# An antibody Fv against the BRCT domain of rice DNA polymerase lambda

The starting design is a 232-residue antibody Fv that sits on a mostly helical face of the BRCT domain of DNA polymerase lambda from Oryza sativa subsp. japonica. Its heavy chain (HC) supplies most of the interface, with the light chain (LC) alongside. All structures and binding outcomes here are computed, not measured.

Target sequence: DPDGMFRGVSAFVVPHAVQSRRLEVWKQRLAQMGGRVQEKLAAKGGGGAVTHVLAADAKALLRELDAAWLHRFRGSVVSFEWLEECLKSGERLPEHKFAI

Starting design: VH: QLQLQESGPGLVKPSETLTLTCTVSGGSVSELFAEWVWIRQPPGKGLEWIGHIFDGIKTNYNPSLKSRVTVSVDTSKNQFSLKLNSVAATDTALYYCARDYDTFREPYFNIWGQGTLVTVSS VL: QSALTQPASVSGSPGQSITISCTGTSSDPRFWDFVSWYQQHPGKAPELMIYKVSKRPSGVSDRFSGSKSGNTASLTISGLQAEDEADYYCSSDDSDKGLVFGGGTKLTVL

Co-folded model of the target and the binder:
């Protein structure tokens, strides 16, 4: 849905420290509300088309992505709580309040 | 606060279908990201997970039971249910409904019903 | 895929610390990130004591603590009290089998 609250969100979802059924539902709800789920990151820093990296915490993030890549990334790196709270409230909340 | 109460028959004949209902009070069965769970405990034995429904969408079942089990939600009655087909004596157990609340943020808790004994006997 | 193995029983005296082990064969790190422990008194429903390895729900005494190392999770009860006498179950979420429980450990307070 291009008019959903996640319009313009293109997310890479870090799978560590999260039950697979939660990942499935989160990706589904993100997509239902206009977001895109990216299965791969661009090799170069900055993430290419990715605007958001979602992860359980910093430990999970660093299991998946190296620190140099994260330093170059210009989008939002947020906890899954951002996604859950957006859905619960019915509006897109500020990413910086959920930054990792 | 959030409370769960199982209801259903105490006695079921072999080969019939067992249907149990868990009534949710003090909260909503439709709460986003909630996990509504069925667990059983044969007399004198340990706990066995039967299945669950997460966020009202994703069901998963114990592989040993999945051919016979369905978990569903009835939002109009604020209930979730267990249906177990083709019961046998080995399905005799104390059946619990539970909420397994595993989120990133607190408050976090896990709630169980009191349990209801189901006996499968001719 | 693998059952969680707990000792059938453990015992301790009031004031002591005891540890209950929960061992399995899963090599999935996510499995070992979500170990929970439940206390069950006779005739009562189980009660959550520890989740995500080491976290306590509100209302659970800080005498209960959890940890993991390799393919073993542990529940430690310090300052043992008579009311701690109960059955204890570990559990986690297996990607193939769903939620699995250990066989249970009966704690006796002598």
């Amino acid at each position: 849905d291009p008019d959903g609250m996640f319009r313009g969100v293109s997310a890479f979802v870090v799978p560590h420290a999260v039950q697979s059924r939660r990942l499935e539902v989160w990706k589904q709800r993100l997509a239902q509300m206009g977001g895109r789920v990216q299965e791969k990151l661009a090799a170069k820093g900055g993430g290419g088309a990715v605007t958001h990296v979602l992860a359980a915490d910093a430990k999970a993030l660093l299991r998946e992505l190296d620190a140099a890549w994260l330093h170059r990334f210009r989008g939002s790196v947020v906890s899954f709580e951002w996604l859950e709270e957006c859905l619960k409230s019915g509006e897109r909340l500020p990413e910086h309040k959920f930054a990792i | 606060q959030l409370q769960l109460q199982e209801s259903g028959p105490g006695l079921v004949k072999p080969s019939e279908t067992l249907t149990l209902t868990c009534t949710v009070s003090g909260g909503s069965v439709s709460e986003l990201f909630a996990e509504w769970v069925w667990i059983r405990q044969p007399p004198g034995k340990g706990l066995e997970w039967i299945g669950h429904i997460f966020d009202g969408i994703k069901t998963n079942y114990n592989p040993s039971l999945k051919s016979r089990v369905t978990v569903s939600v009835d939002t109009s009655k604020n209930q979730f249910s267990l249906k177990l087909n083709s019961v046998a004596a080995t399905d005799t157990a104390l059946y619990y409904c539970a909420r397994d609340y595993d989120t990133f943020r607190e408050p976090y808790f896990n709630i169980w019903g009191q349990g209801t004994l189901v006996t499968v006997s001719s | 895929q693998s059952a969680l193995t707990q000792p059938a029983s453990v015992s301790g005296s009031p004031g002591q610390s005891i540890t209950i082990s929960c061992t399995g064969t899963s090599s999935d790190p996510r499995f070992w990130d979500f170990v929970s422990w439940y206390q069950q008194h006779p005739g009562k429903a189980p009660e959550l004591m520890i989740y995500k390895v080491s976290k306590r729900p509100s209302g659970v005494s800080d005498r209960f603590s959890g940890s993991k190392s390799g393919n073993t999770a542990s529940l430690t009860i310090s300052g043992l009290q008579a009311e701690d006498e109960a059955d204890y179950y570990c559990s986690s979420d297996d990607s193939d089998k769903g939620l699995v429980f250990g066989g249970g450990t009966k704690l006796t307070v002598l």

Numbering runs sequentially along each chain, without an antibody scheme. In CDR-H1, HC Leu32 and Phe33 rest against target Leu87 and Lys88. In CDR-H2, HC Phe54 covers target Arg21, Arg22 and Val25, while CDR-H3 reaches target Phe80 and Glu81. HC Glu35 and LC Asp93 form salt bridges with target Arg21, and LC Phe34 lies along the target loop from Ala17 to Gln19.

Each mutant is built on, and compared with, the working design, meaning the best one so far.

## The heavy-chain loops on the target helices

The predicted effect of HC H52K is unfavorable for binding. HC His52 lies against target Arg21, and the lysine mutant has no reliable pose to inspect. A plausible reading is that a positive charge is unwelcome so near an arginine.

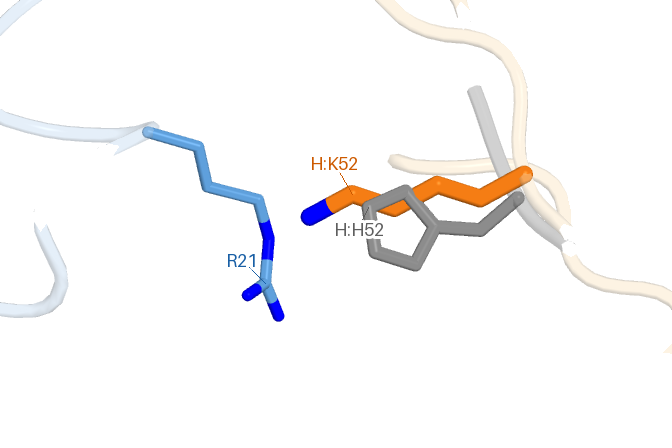
HC H52K laid onto the earlier pose near target Arg21, with the old side chain gray, the new one orange and target residues blue. In every panel, a dashed line is a polar contact in that particular model; the text goes by what most predictions agree on, which may be fewer bonds.

HC R105G seems to leave predicted affinity about intact. The arginine's salt bridge to target Glu81 disappears, and glycine makes no lasting contact. Meanwhile HC Ile57 meets target Val25 and LC Arg30 hydrogen-bonds to the backbone of target Val18, which may compensate. The swap is not kept.

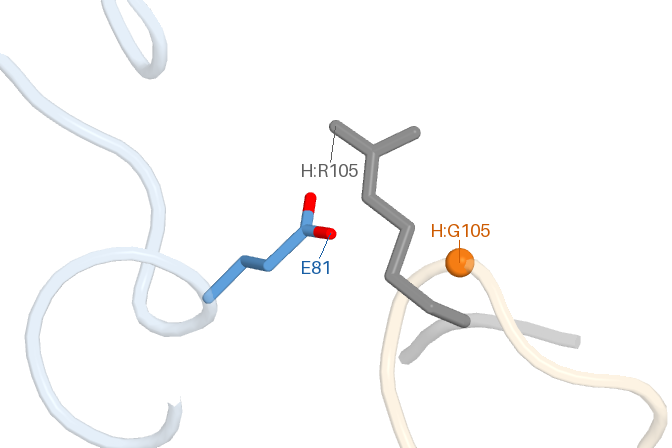
HC R105G beside target Glu81.

The binder carrying HC F33Y is predicted to fall far short of the working design. HC Phe33 nestles among target Trp26, Arg29, Glu84, Leu87 and Lys88. Tyrosine adds only a hydroxyl, but a buried hydroxyl needs both room and a hydrogen-bond partner. It may lack them here, though the mutant's placement is too uncertain to tell.

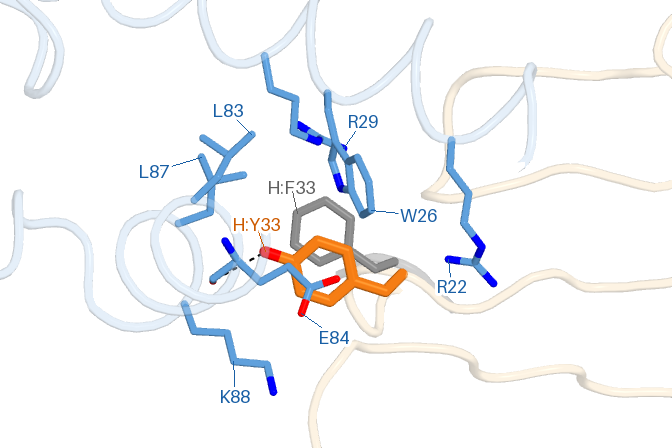
HC F33Y among target Trp26, Arg29, Glu84, Leu87 and Lys88.

In mutant HC F104M, computed binding is enhanced. Phenylalanine touches target Trp26, Ala56, Phe80 and Glu81. Methionine gives up the tryptophan, keeps the others, and adds packing and a backbone hydrogen bond with target Glu84. A flexible, unbranched hydrophobe may let the loop settle better than a rigid ring does. This mutant becomes the working design.

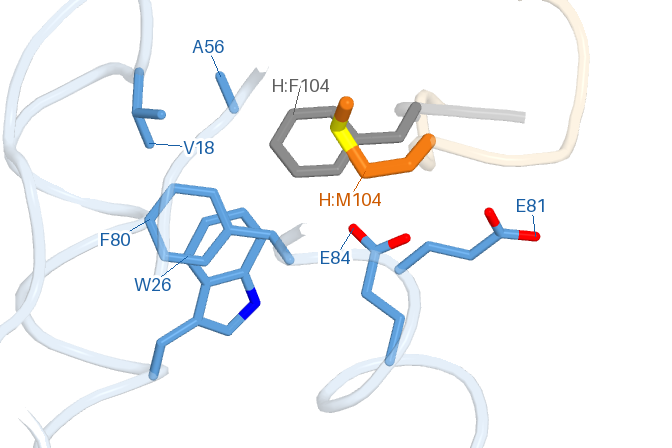
HC F104M with target Trp26, Ala56, Phe80, Glu81 and Glu84.

## CDR-H3 at target Glu81 and Glu85

On this background, HC R105G renders the binder less sticky in the prediction. HC Arg105 now forms salt bridges with target Glu85 as well as Glu81, whereas glycine only grazes the latter. The backbone hydrogen bond from HC Met104 to target Glu84 also goes. The same swap probably costs more now because the arginine is doing more.

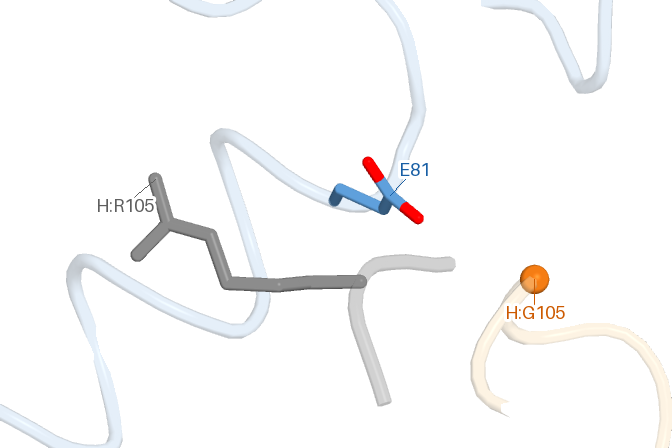
HC R105G near target Glu81, with the old binder laid onto the new pose.

For HC R105H, the modelled effect on binding is unfavorable. Histidine touches and hydrogen-bonds to target Glu81, but the salt bridges are gone, as is the contact with target Glu85. Being shorter and mostly uncharged at neutral pH, it is likely a poor substitute on an acidic patch.

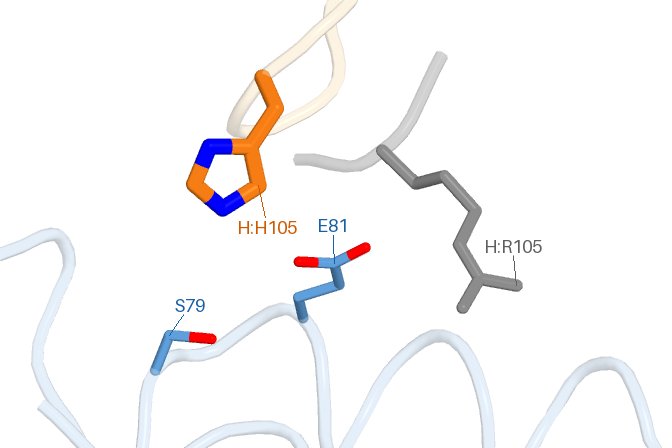
HC R105H near target Ser79 and Glu81, with the old binder laid onto the new pose.

HC R105S seems to diminish predicted affinity. Serine still touches target Glu81 and hydrogen-bonds to target Glu85, but cannot pair charges with them. Together these swaps suggest that polarity alone does not replace arginine's charge and reach, and HC Arg105 stays.

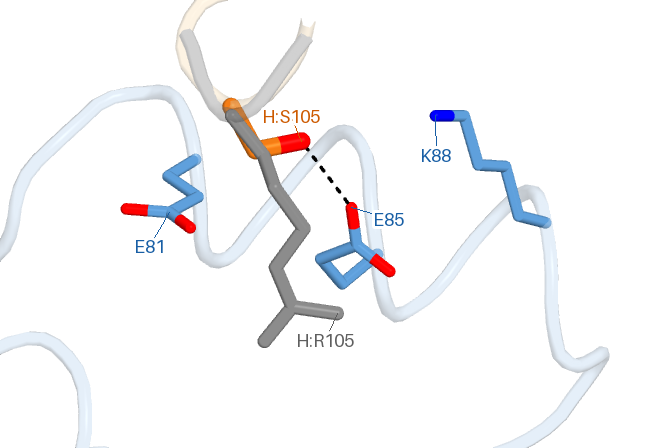
HC R105S with target Glu81, Glu85 and Lys88.

## Around target Arg21, Arg22 and Arg63

With HC E35Q, the binder underperforms the working design in computed binding. Glutamine still lies against target Arg21, but a hydrogen bond replaces the salt bridge. Since the side chains are nearly the same shape, the missing negative charge is the likely cause.

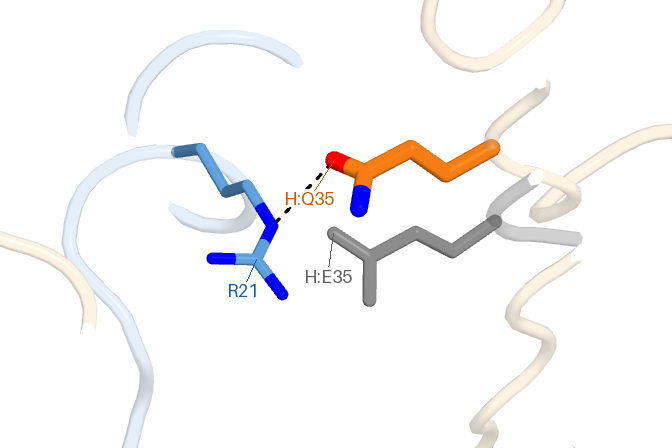
HC E35Q beside target Arg21.

In mutant HC T103P, predicted binding is roughly preserved. Threonine leans on target Glu84, while proline leans on target Arg22. HC Phe33 gains packing against target Val25, Trp26 and Arg29, but HC Met104 loses its hold on target Glu84. It looks like an even trade, and the working design keeps threonine.

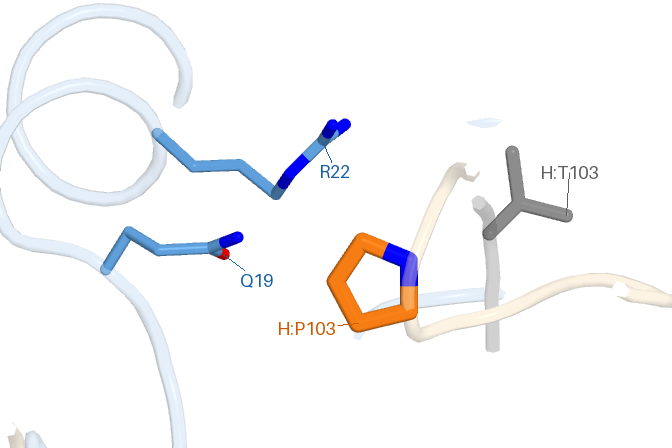
HC T103P near target Gln19 and Arg22, with the old binder laid onto the new pose.

LC D33E is predicted to make the binder stickier toward the target. Either acid forms a salt bridge with target Arg63. Elsewhere, HC Asp102 gains packing against target Arg22 and LC Arg30 loses a hydrogen bond to target Ser20. Glutamate's extra methylene may ease the bridge's geometry, though the contacts do not establish that. The swap joins HC F104M in the working design.

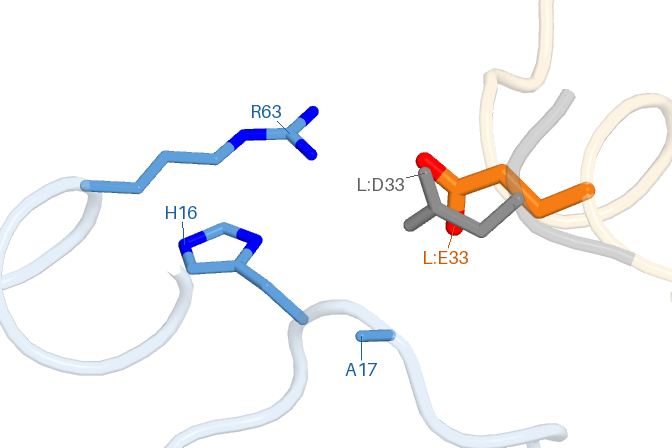
LC D33E with target His16, Ala17 and Arg63.

## CDR-H1 and CDR-H3 along the helices

The computed effect of HC L32D is strongly unfavorable for binding. Leucine's nonpolar contact with target Leu87 gives way to a salt bridge with target Arg29. HC Asp55 loses its backbone hydrogen bond to that arginine, and HC Ile57 comes away from target Val25 and Gln28. Apparently the new charge pair cannot repay the lost packing and the disturbance to CDR-H2.

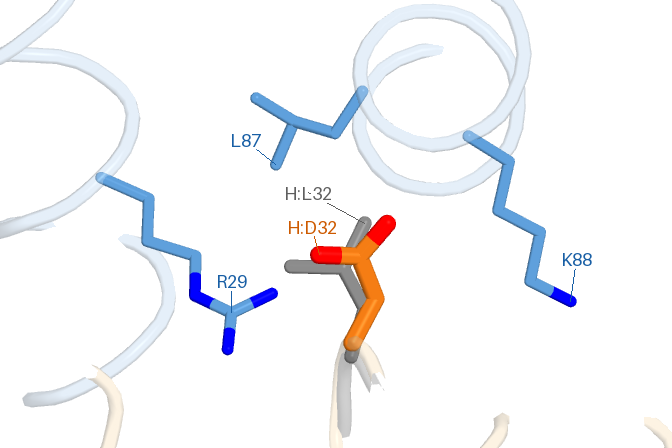
HC L32D with target Arg29, Leu87 and Lys88.

HC R105G, now with LC Glu33 in place, seems to diminish predicted affinity sharply. The salt bridges to target Glu81 and Glu85 vanish, and glycine holds nothing steadily. HC Asp102 also loses its backbone hydrogen bond to target Arg22, so a loosened loop may add to the cost.

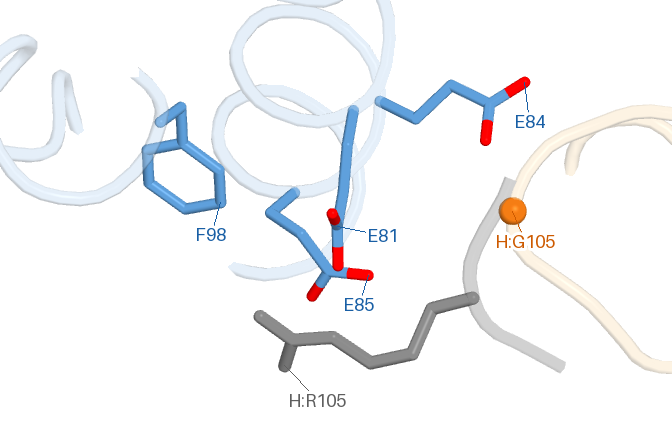
HC R105G with target Glu81, Glu84, Glu85 and Phe98.

Carrying HC D102E, the binder outperforms the working design in modelled binding. Aspartate engages target Arg22 through packing, a salt bridge and a backbone hydrogen bond, and glutamate keeps only the backbone bond. HC His52 gains contact with target Arg21, but the contacts do not really explain the improvement. The swap is carried forward.

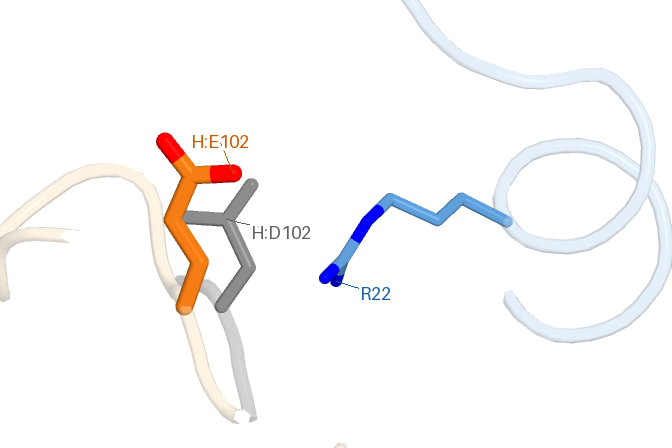
HC D102E beside target Arg22.

## From CDR-H2 across to CDR-H3

In mutant HC I57F, binding is expected to be about preserved. Both side chains rest on target Val25 and Gln28, and the ring also reaches target Arg29. HC Lys58 picks up target Gln28, while HC His52 lets go of target Arg21. The extra bulk brings no clear benefit, so isoleucine stays.

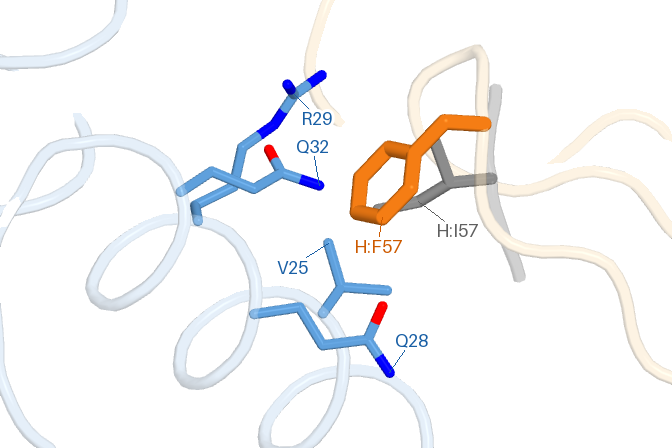
HC I57F with target Val25, Gln28, Arg29 and Gln32.

HC R105S leaves the current binder less sticky, as computed. Serine only brushes target Glu81 and Glu85, where arginine packs and forms salt bridges. This again points to a need for a long, positive side chain.

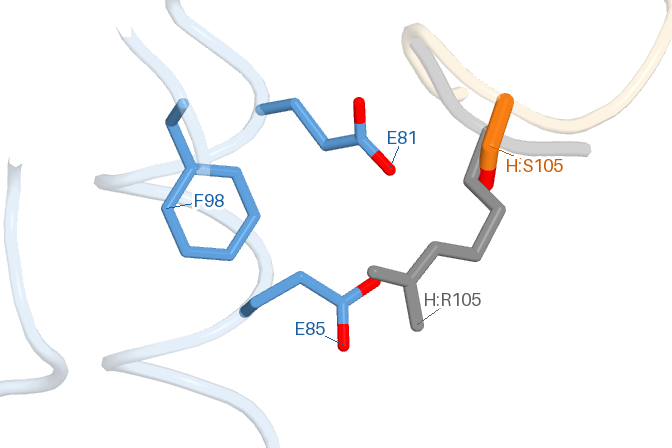
HC R105S with target Glu81, Glu85 and Phe98.

For HC M104Y, the predicted effect is very unfavorable for binding. Tyrosine reaches target Trp26 and hydrogen-bonds to the backbone of target Ala56, but drops methionine's contacts with target Glu84. Next door, HC Arg105 loses its salt bridge to target Glu85. The original phenylalanine shows a similar pattern, suggesting that a ring here draws the loop away from those glutamates.

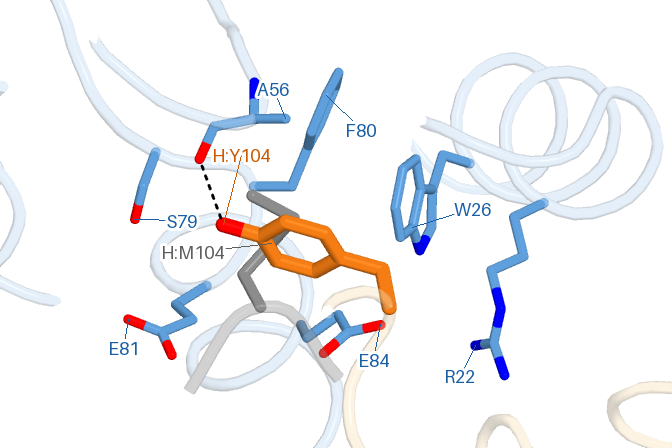
HC M104Y among target Trp26, Ala56, Phe80, Glu81 and Glu84, with the old binder laid onto the new pose.

## CDR-H1 at target Glu84, Leu87 and Lys88

HC F33T appears to weaken computed affinity greatly. In the working design the ring spreads over target Glu84, Leu87 and Lys88. A short, branched threonine probably cannot cover that surface, but this mutant cannot be placed reliably, so its contacts are unknown.

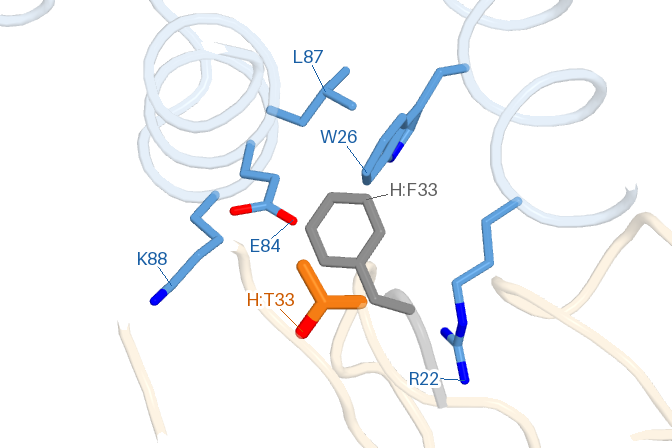
HC F33T with target Trp26, Glu84, Leu87 and Lys88.

The binder with HC F33S trails the working design in predicted binding. Serine loses the ring's packing and only skims target Arg22 and Glu84, and the salt bridge from HC Glu106 to target Lys88 disappears. All the swaps here fit a preference for a large, fully nonpolar side chain, although the contacts do not say why serine costs less than threonine.

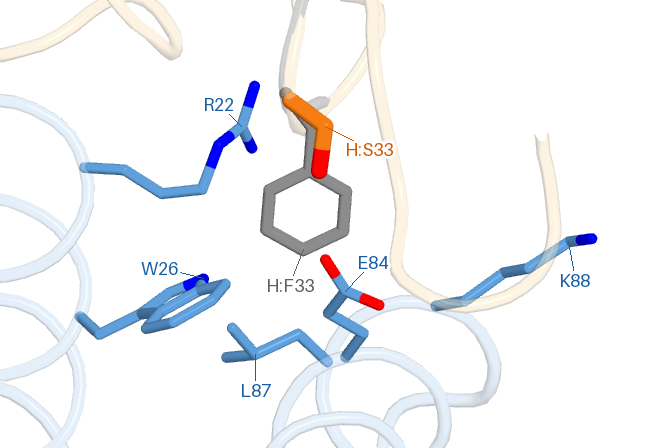
HC F33S with target Arg22, Glu84, Leu87 and Lys88.

## The whole interface

The best design overall combines HC F104M, LC D33E and HC D102E. It is predicted to bind far better than the starting design, and its interface is modelled with confidence.

Final design: VH: QLQLQESGPGLVKPSETLTLTCTVSGGSVSELFAEWVWIRQPPGKGLEWIGHIFDGIKTNYNPSLKSRVTVSVDTSKNQFSLKLNSVAATDTALYYCARDYETMREPYFNIWGQGTLVTVSS VL: QSALTQPASVSGSPGQSITISCTGTSSDPRFWEFVSWYQQHPGKAPELMIYKVSKRPSGVSDRFSGSKSGNTASLTISGLQAEDEADYYCSSDDSDKGLVFGGGTKLTVL

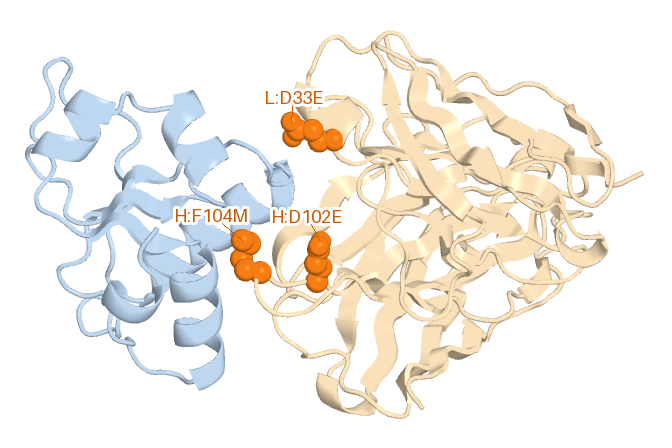
The final complex, with the target pale blue, the binder pale orange and the side chains changed by HC F104M, HC D102E and LC D33E as orange spheres.

The predictions favor a binder that combines well-fitted nonpolar side chains with complementary charges. Against target Leu87 and Lys88, that means leucine at HC 32 and phenylalanine at HC 33. By target Ala56 and Phe80, it means flexible methionine at HC 104. With that methionine present, arginine at HC 105 is preferred over every replacement tried, probably because it spans target Glu81 and Glu85.

Near the target's arginines, the predictions favor glutamate: at HC 35 for target Arg21, at LC 33 for target Arg63, and at HC 102 beside target Arg22, though the reason for that last preference is unclear. HC 57 tolerates phenylalanine and HC 103 tolerates proline, without clear gain.

The choices to avoid, on these predictions, are lysine at HC 52, aspartate at HC 32, small polar residues or tyrosine at HC 33, aromatic rings at HC 104, and removal of the charge at HC 35 or HC 105.